# Reading a nanobody's interface with ThiS, swap by swap

The target is the sulfur carrier protein ThiS from Bacillales.

Target sequence: MKMTVNGREVDVPENVRTVRDLLDHFGLNKDLAIVELNQSILDKTTRDDQKLANGDRVEIVQFVGGG

Starting nanobody, numbered sequentially rather than by an antibody scheme: QWQLVESGGGLVQAGGSLRLSCTASGRISGLYLMGWYRQTAGNEREWVAFIAGRDYTIYADSVKGRFTISRDNAKNTVYLQMNSLKPEDTAVYYCARIEPSPILGENYHYWGQGTPVTVSS

Backbone model:
């Protein structure tokens, strides 16, 4: 499955089907991540189960806690 | 490229309120967060509250229920309403903008110059 993540084209394995899977695939901390899918910021309560499709455009910011 | 201008800091007694404002100049489409970090003397900056999009908000545990972040997109301005202030809220508050980086797990960070807040007992 091909998509754009943070402005880069990526090809992910078939078992990456949801936003949760995508965050796990990149090793990102989902408690600190904010995800925009196709110009819509996903609500944290529904984000993890949001399904992905070919050609999706994803922006991810992982919040890094300071002190 | 980004210029962030904070205002609204000052001296207030414990239990009081302040409202911080941050106006950004410049524009990039896509995902970004606006909000505040704070820093006390001798410590690292700690994040306080951030907003993304229209109403996606996140707060540090130490301020939940007391601070409220909001934005006015027409003015490209973000507000932090700080209620029930405590002496431990004393810090320099920095407006910040956080943008995604092509290196996942990293972000671009942009900072204002800081506005001091002092909460007296």
């Amino acid at each position: 499955m091909k998509m754009t993540v943070n402005g880069r084209e990526v090809d992910v394995p078939e078992n990456v089907r949801t936003v949760r899977d995508l965050l796990d695939h990149f090793g990102l901390n989902k408690d600190l991540a904010i995800v925009e899918l196709n110009q819509s910021i996903l609500d944290k309560t529904t984000r993890d189960d949001q399904k992905l499709a070919n050609g999706d455009r994803v922006e991810i910011v992982q919040f890094v806690g300071g002190g | 490229q980004w210029q962030l201008v904070e205002s609204g800091g000052g001296l207030v007694q414990a239990g009081g309120s302040l409202r911080l404002s941050c106006t950004a100049s410049g524009r990039i489409s896509g995902l970004y967060l606006m909000g505040w970090y704070r820093q006390t003397a001798g410590n690292e900056r700690e994040w306080v509250a951030f907003i993304a999009g229209r109403d996606y908000t996140i707060y540090a545990d130490s301020v939940k229920g007391r601070f409220t972040i909001s934005r006015d997109n027409a003015k490209n301005t973000v507000y932090l309403q700080m209620n029930s202030l405590k002496p431990e809220d004393t810090a320099v508050y920095y407006c910040a903008r956080i943008e995604p980086s092509p290196i996942l797990g990293e972000n671009y960070h942009y900072w204002g110059q800081g506005t001091p807040v002092t909460v007296s007992s």

Every structure and binding outcome here is a computer prediction, not a measurement.

## 1. G105H

Does binding rise after G105H in the binder's CDR3? No, it is predicted to stay flat. The glycine only grazes target L28 and Q62, whereas histidine rests against L28 and hydrogen-bonds to the backbone of target F26. These contacts bring no evident benefit, so the starting design remains the current lead.

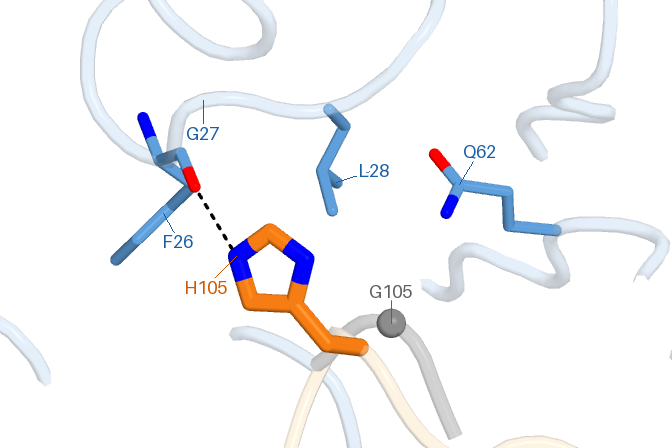
G105H, with the old side chain in gray, the new one in orange, and target F26, G27, L28 and Q62 in blue. Here and below, any dashes link polar atoms that lie close in one sampled model; the text goes by what most predictions agree on, which may be fewer bonds.

## 2. I98L

Would you say that I98L, also in CDR3, raises binding? It doesn't; modelled binding is level. Isoleucine touches target V61 and F63, and leucine keeps only F63. The site seems to tolerate a reshaped hydrophobic side chain of the same size, but the current lead keeps I98.

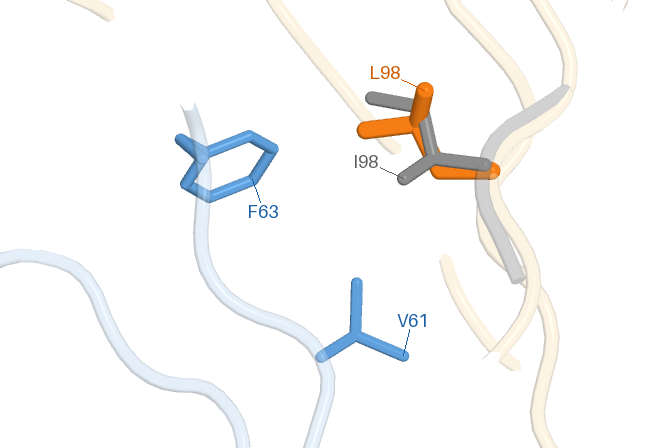
I98L beside target V61 and F63.

## 3. G105M

Is binding gained or reduced with G105M? Neither; the prediction is essentially unchanged. Methionine settles against target L28, which glycine only brushed. Elsewhere, binder N107 picks up target V61, while binder F50 loses target F63. Neither histidine nor methionine profits from reaching L28, and the glycine stays.

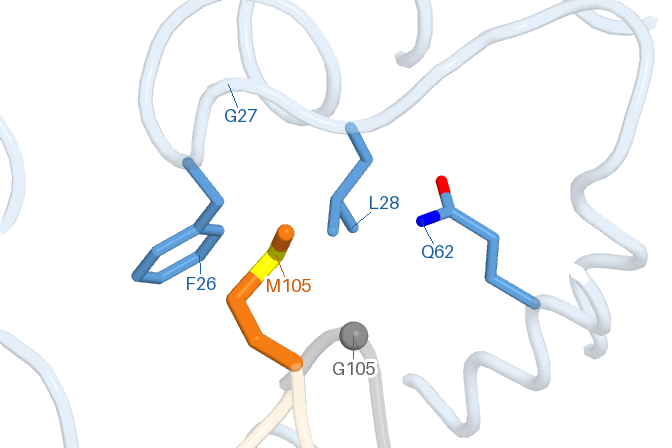
G105M near target F26, G27, L28 and Q62.

## 4. P100W

Can you tell me whether P100W in CDR3 weakens or strengthens the binder's grip? It weakens the predicted grip. Proline sits against target V61, but the tryptophan design cannot be placed reliably, so we have no new contacts to read. Perhaps the large ring does not fit, or the loop needs proline's rigidity. We keep P100.

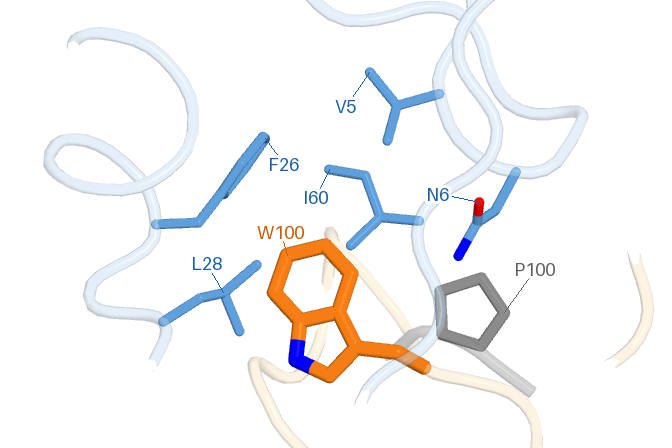
P100W, with the old binder laid onto the new pose, near target V5, N6, F26, L28 and I60.

## 5. F50M

Does binding go up after F50M in CDR2? No, computed binding holds steady. Methionine meets target F63 just as phenylalanine does, so an aromatic ring appears dispensable here. Binder W47, Y56 and I58 gain contacts with target L32, L42 and I34, respectively, to no net advantage. The current lead retains F50.

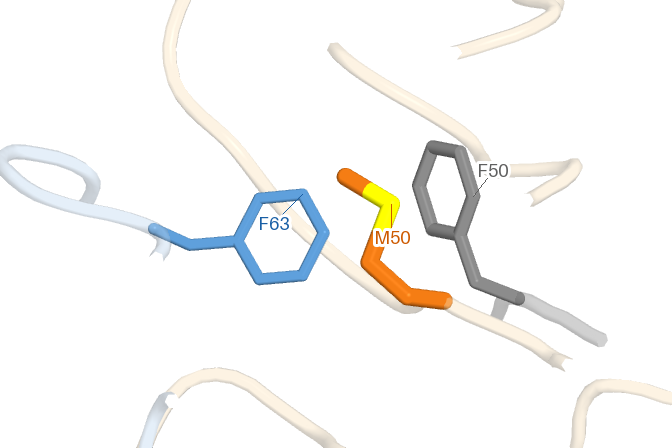
F50M next to target F63.

## 6. L31F

Do you think L31F in CDR1 raises binding? It does, in the prediction. Leucine lies against target E36, I41, E59, I60 and V61. Phenylalanine trades I60 for I34 and keeps the rest, while binder P100 gains target N6.

A broad, flat ring plausibly covers this mostly strand-built surface better, including the nonpolar stems of the glutamates. This design becomes the current lead.

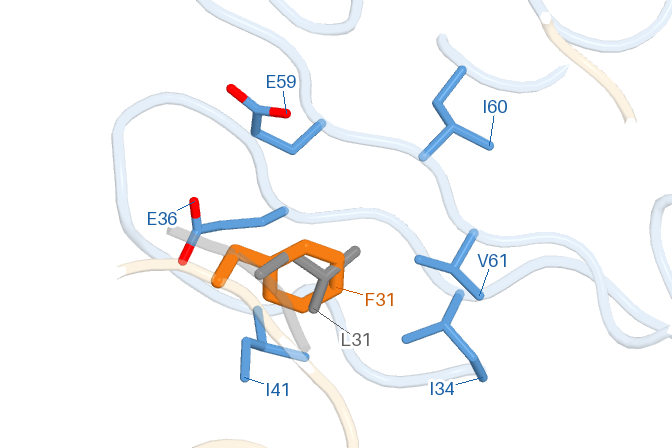
L31F among target I34, E36, I41, E59, I60 and V61.

## 7. G53L

Do we gain or lose binding with G53L in CDR2? We lose predicted binding. Leucine, like glycine, only skims target I41. Meanwhile binder W47 and A60 let go of target G67, and binder L104 loses target L28. Glycine may permit a loop shape that leucine disfavors, with effects across the interface. G53 stays.

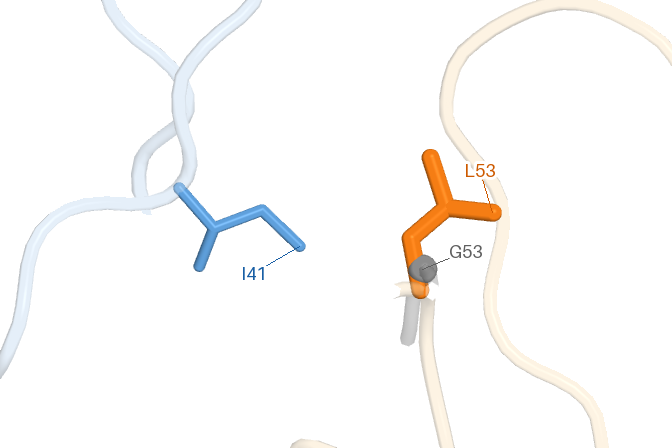
G53L beside target I41.

## 8. N107A

Would you expect N107A in CDR3 to loosen or tighten the grip? It tightens the modelled grip. Asparagine hydrogen-bonds to the backbone of target Q62, whereas alanine hardly reaches V61 or Q62.

The gains lie elsewhere. The binder's framework residue W47 now nestles against target G65 and forms a backbone-to-backbone hydrogen bond with it, and binder H109 meets target F63. In exchange, binder W47 and A60 lose target G67, and binder P100 loses target N6. The smaller side chain may let the target's C-terminal tail settle more favorably. N107A joins L31F in the current lead.

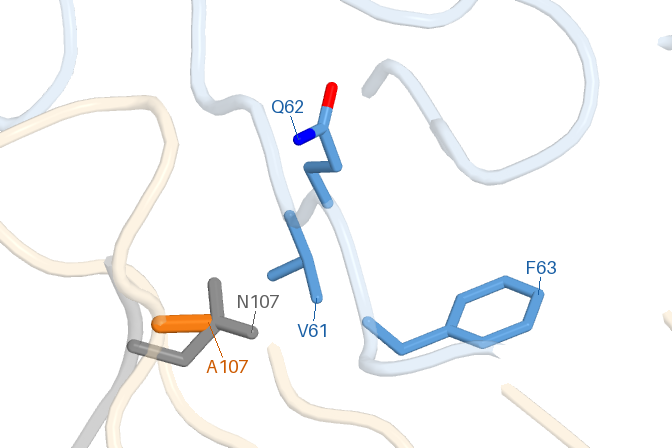
N107A near target V61, Q62 and F63.

## 9. F31H/S101Q/P102Y

Does binding rise after F31H/S101Q/P102Y, spanning CDR1 and CDR3? No, it is predicted to fall sharply. In the current lead, F31 covers the patch around target I34 and V61, S101 makes a backbone hydrogen bond to target N6, and P102 leans on target R8. The new design has no dependable placement. A more polar ring at 31 could contribute, but we cannot separate the three swaps, and none is kept.

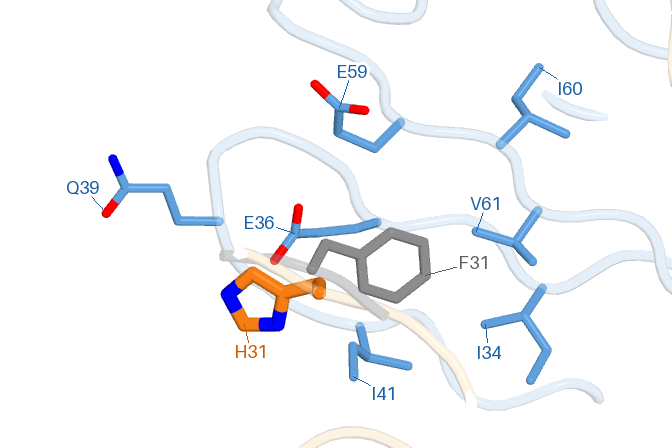
F31H with target I34, E36, Q39, I41, E59, I60 and V61.

## 10. I58V/P100A/S101T

Would you say that I58V/P100A/S101T, in CDR2 and CDR3, improves binding? It doesn't; it greatly lowers computed binding. Binder I58 presses against target I34 and F63, while valine scarcely reaches I34. Alanine at 100 replaces proline's packing against target V61 with glancing contacts. Threonine at 101 preserves the backbone bond to target N6, but binder W47 loses its bond to target G65.

Trimming two hydrophobic side chains probably loosens the fit, though no swap is tested alone. The current lead stands.

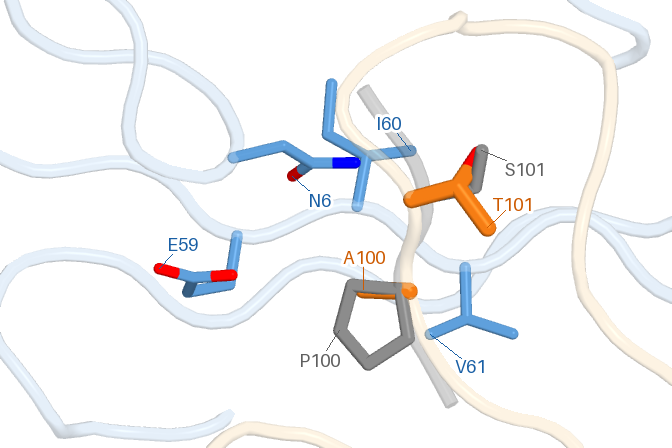
P100A and S101T near target N6, E59, I60 and V61.

## 11. H109F

Is binding gained or reduced with H109F in CDR3? Reduced, by prediction. Histidine touches target F63 and V64 and hydrogen-bonds to the V64 backbone. Phenylalanine, whose ring cannot make that bond, retains only the packing against V64. Binder W47 also loses target G65, and it and binder A60 return to target G67. Histidine's polar ring likely helps position the tail, and it stays.

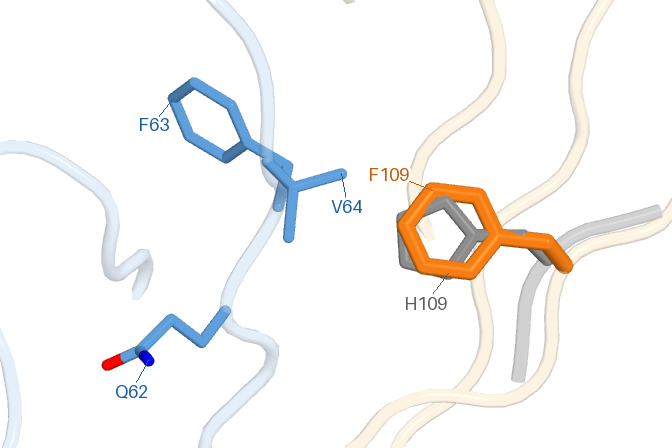
H109F beside target Q62, F63 and V64.

## 12. F50W

Can you tell me whether F50W in CDR2 weakens or strengthens the hold on ThiS? It severely weakens the predicted hold. Tryptophan extends beyond target F63 to I34 and V61, and binder Y56 and T57 pick up target K44. However, binder L33 loses target F63, and binder Y37 and W47 lose their hydrogen bonds to target V64 and G65. Binder D55 also comes close to target D43, another negative charge.

Since methionine is tolerated here, excess bulk is the likely problem: it seems to push the partners out of register. We keep F50.

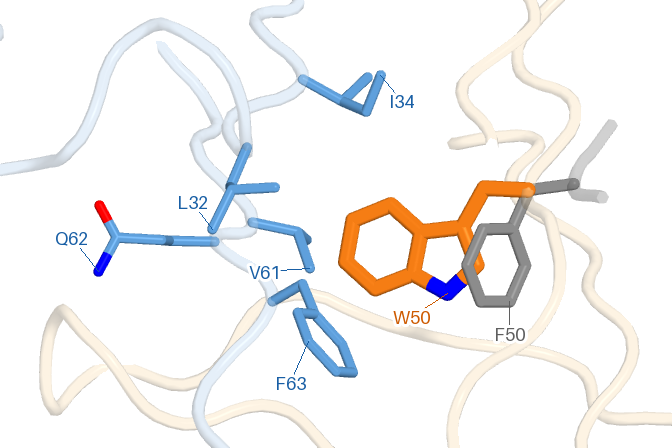
F50W among target L32, I34, V61, Q62 and F63.

## 13. S101F/L104F/H109Q

Does binding climb after S101F/L104F/H109Q, all in CDR3? No, modelled binding drops steeply. Beforehand, binder S101 bonds to target N6, binder L104 lies among target V5, N6, F26 and L28, and binder H109 holds target F63 and V64. Afterwards, the arrangement is too uncertain to interpret. Two added rings might crowd the loop, but the contacts cannot say. All three swaps are dropped.

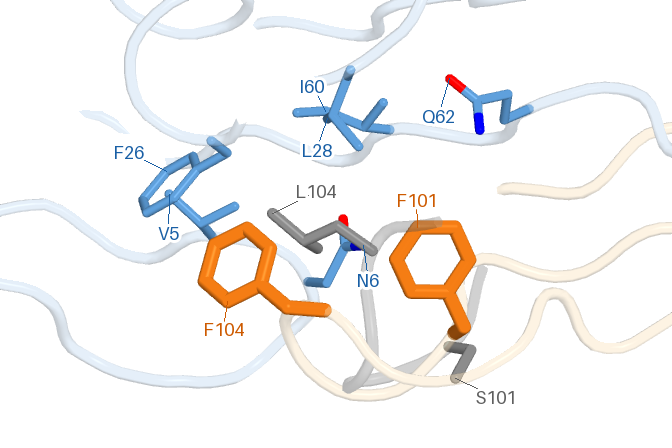
L104F and S101F with target V5, N6, F26, L28, I60 and Q62.

## 14. Y56V

Do you think Y56V in CDR2 raises binding? It doesn't; predicted binding declines. Tyrosine spans target I34 and I41, whereas valine reaches only I41. Along the tail, binder W47 shifts its backbone bond from target G65 to G66, and binder H109 loses target F63 and its bond to target V64. Valine is probably too short to bridge the two isoleucines, and the current lead is unchanged.

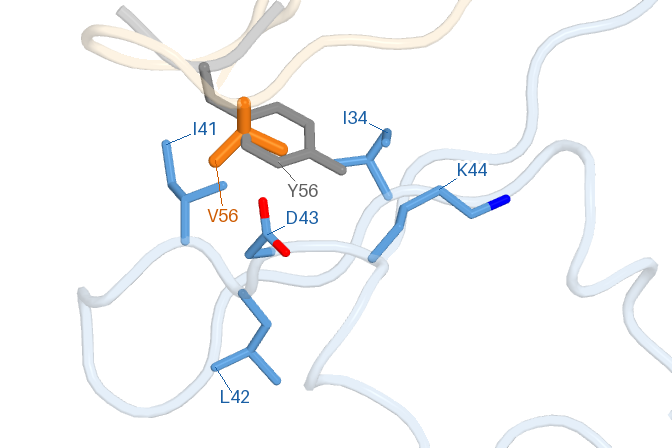
Y56V near target I34, I41, L42, D43 and K44.

## 15. F31E

Do we gain or lose binding with F31E in CDR1? We lose a great deal of computed binding. Phenylalanine covers target I34, I41 and V61 along with E36 and E59, and the glutamate design finds no trustworthy position. Presumably a negative charge both forfeits the hydrophobic packing and repels those target glutamates. F31 stays.

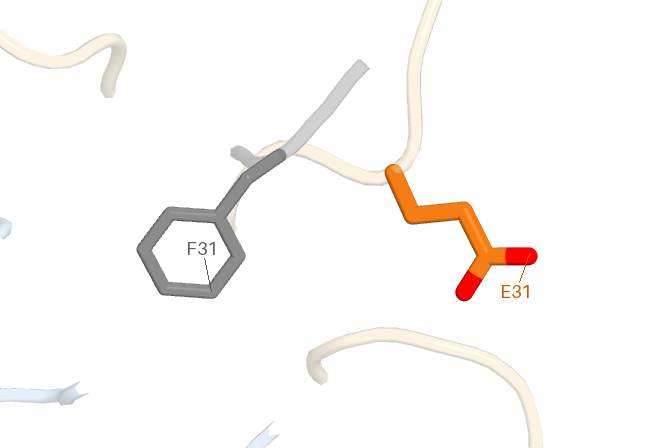
F31E, with the old binder laid onto the new pose and no target residue close enough to draw.

## 16. I28T/Y56F/L104P

Would you expect I28T/Y56F/L104P, one swap in each CDR, to loosen or tighten the grip? It tightens the predicted grip. Binder position 28 makes no lasting contact before or after. Phenylalanine at 56 still spans target I34 and I41, suggesting that tyrosine's hydroxyl is unnecessary. At 104, proline keeps target F26, gives up V5, N6 and L28, and adds I60.

Proline may also stiffen CDR3, but no single swap can take the credit. All three enter the current lead.

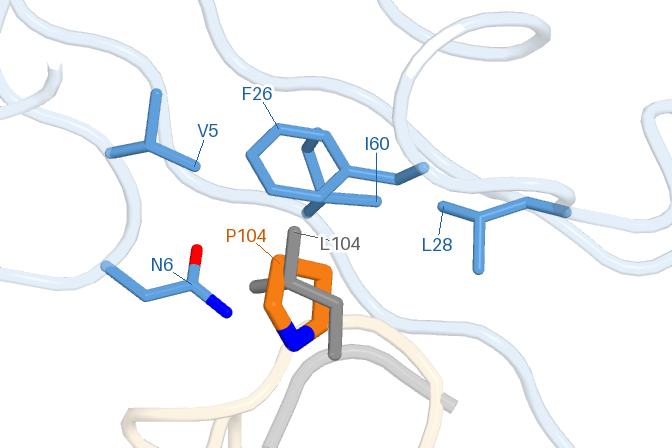
L104P among target V5, N6, F26, L28 and I60.

## 17. I98Y/P102A/I103L

Does binding rise after I98Y/P102A/I103L in CDR3? No, it is predicted to fall a long way. Tyrosine at 98 still touches target V61 and F63, but alanine at 102 gives up target R8, and leucine at 103 loses a faint contact with target N6. Binder W47 and H109 lose their hydrogen bonds to the tail, and H109 also leaves target F63.

Tyrosine's bulk might displace the tail, although the other swaps could matter as much. None is carried forward.

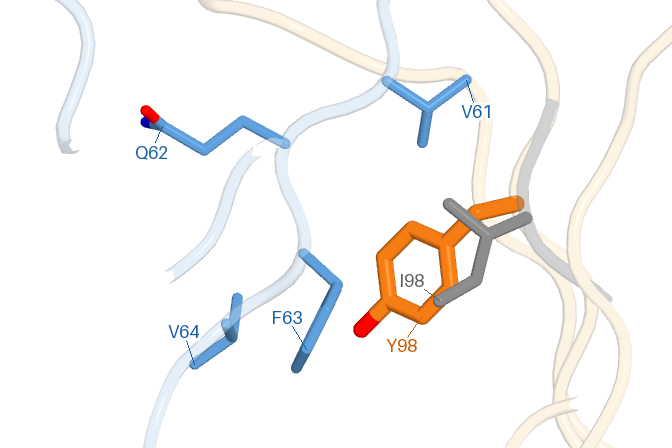
I98Y beside target V61, Q62, F63 and V64.

## What does ThiS want from a binder?

The best design overall is design 16, which carries I28T/L31F/Y56F/L104P/N107A. Its predicted binding is far better than the starting design's, and its interface is modelled with confidence.

Final sequence: QWQLVESGGGLVQAGGSLRLSCTASGRTSGFYLMGWYRQTAGNEREWVAFIAGRDFTIYADSVKGRFTISRDNAKNTVYLQMNSLKPEDTAVYYCARIEPSPIPGEAYHYWGQGTPVTVSS

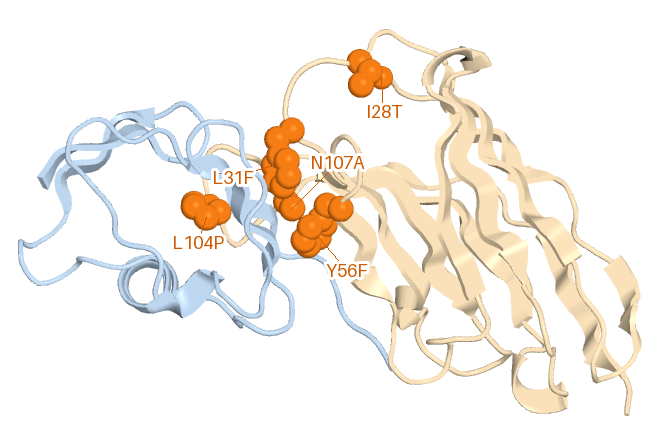
The whole final complex, with the target in pale blue, the binder in pale orange, and side chains that differ from the start as orange spheres.

The predictions favor hydrophobic cover over target I34, I41 and V61. Binder F31 and F56 supply aromatic rings, supported by L33, I58 and a compact P100. Phenylalanine does better than leucine at 31, and a ring seems to suit 56 better than a short branch.

They also favor holding the target's tail by both its side chains and its backbone. Binder W47, F50, I58, I98 and H109 surround target F63, with methionine tolerated at 50 and leucine at 98. Binder Y37 and H109 offer polar rings that hydrogen-bond to the backbone of target V64, while binder W47 pairs with target G65. A small alanine at binder 107 appears to help this arrangement.

At the edge of the site, the favored CDR3 bonds through S101 to target N6 and sets P102 against target R8 and P104 against target F26 and I60, though these binder positions are never varied alone.

On the binder, the predictions argue against a negative charge at 31, tryptophan at 50 or 100, leucine at 53, valine at 56, a purely nonpolar ring at 109, and probably shrinking 58 and 100 together. Extra contacts, such as those from position 105, need not improve predicted binding, and several of the weaker designs share a disturbed hold on the target's tail.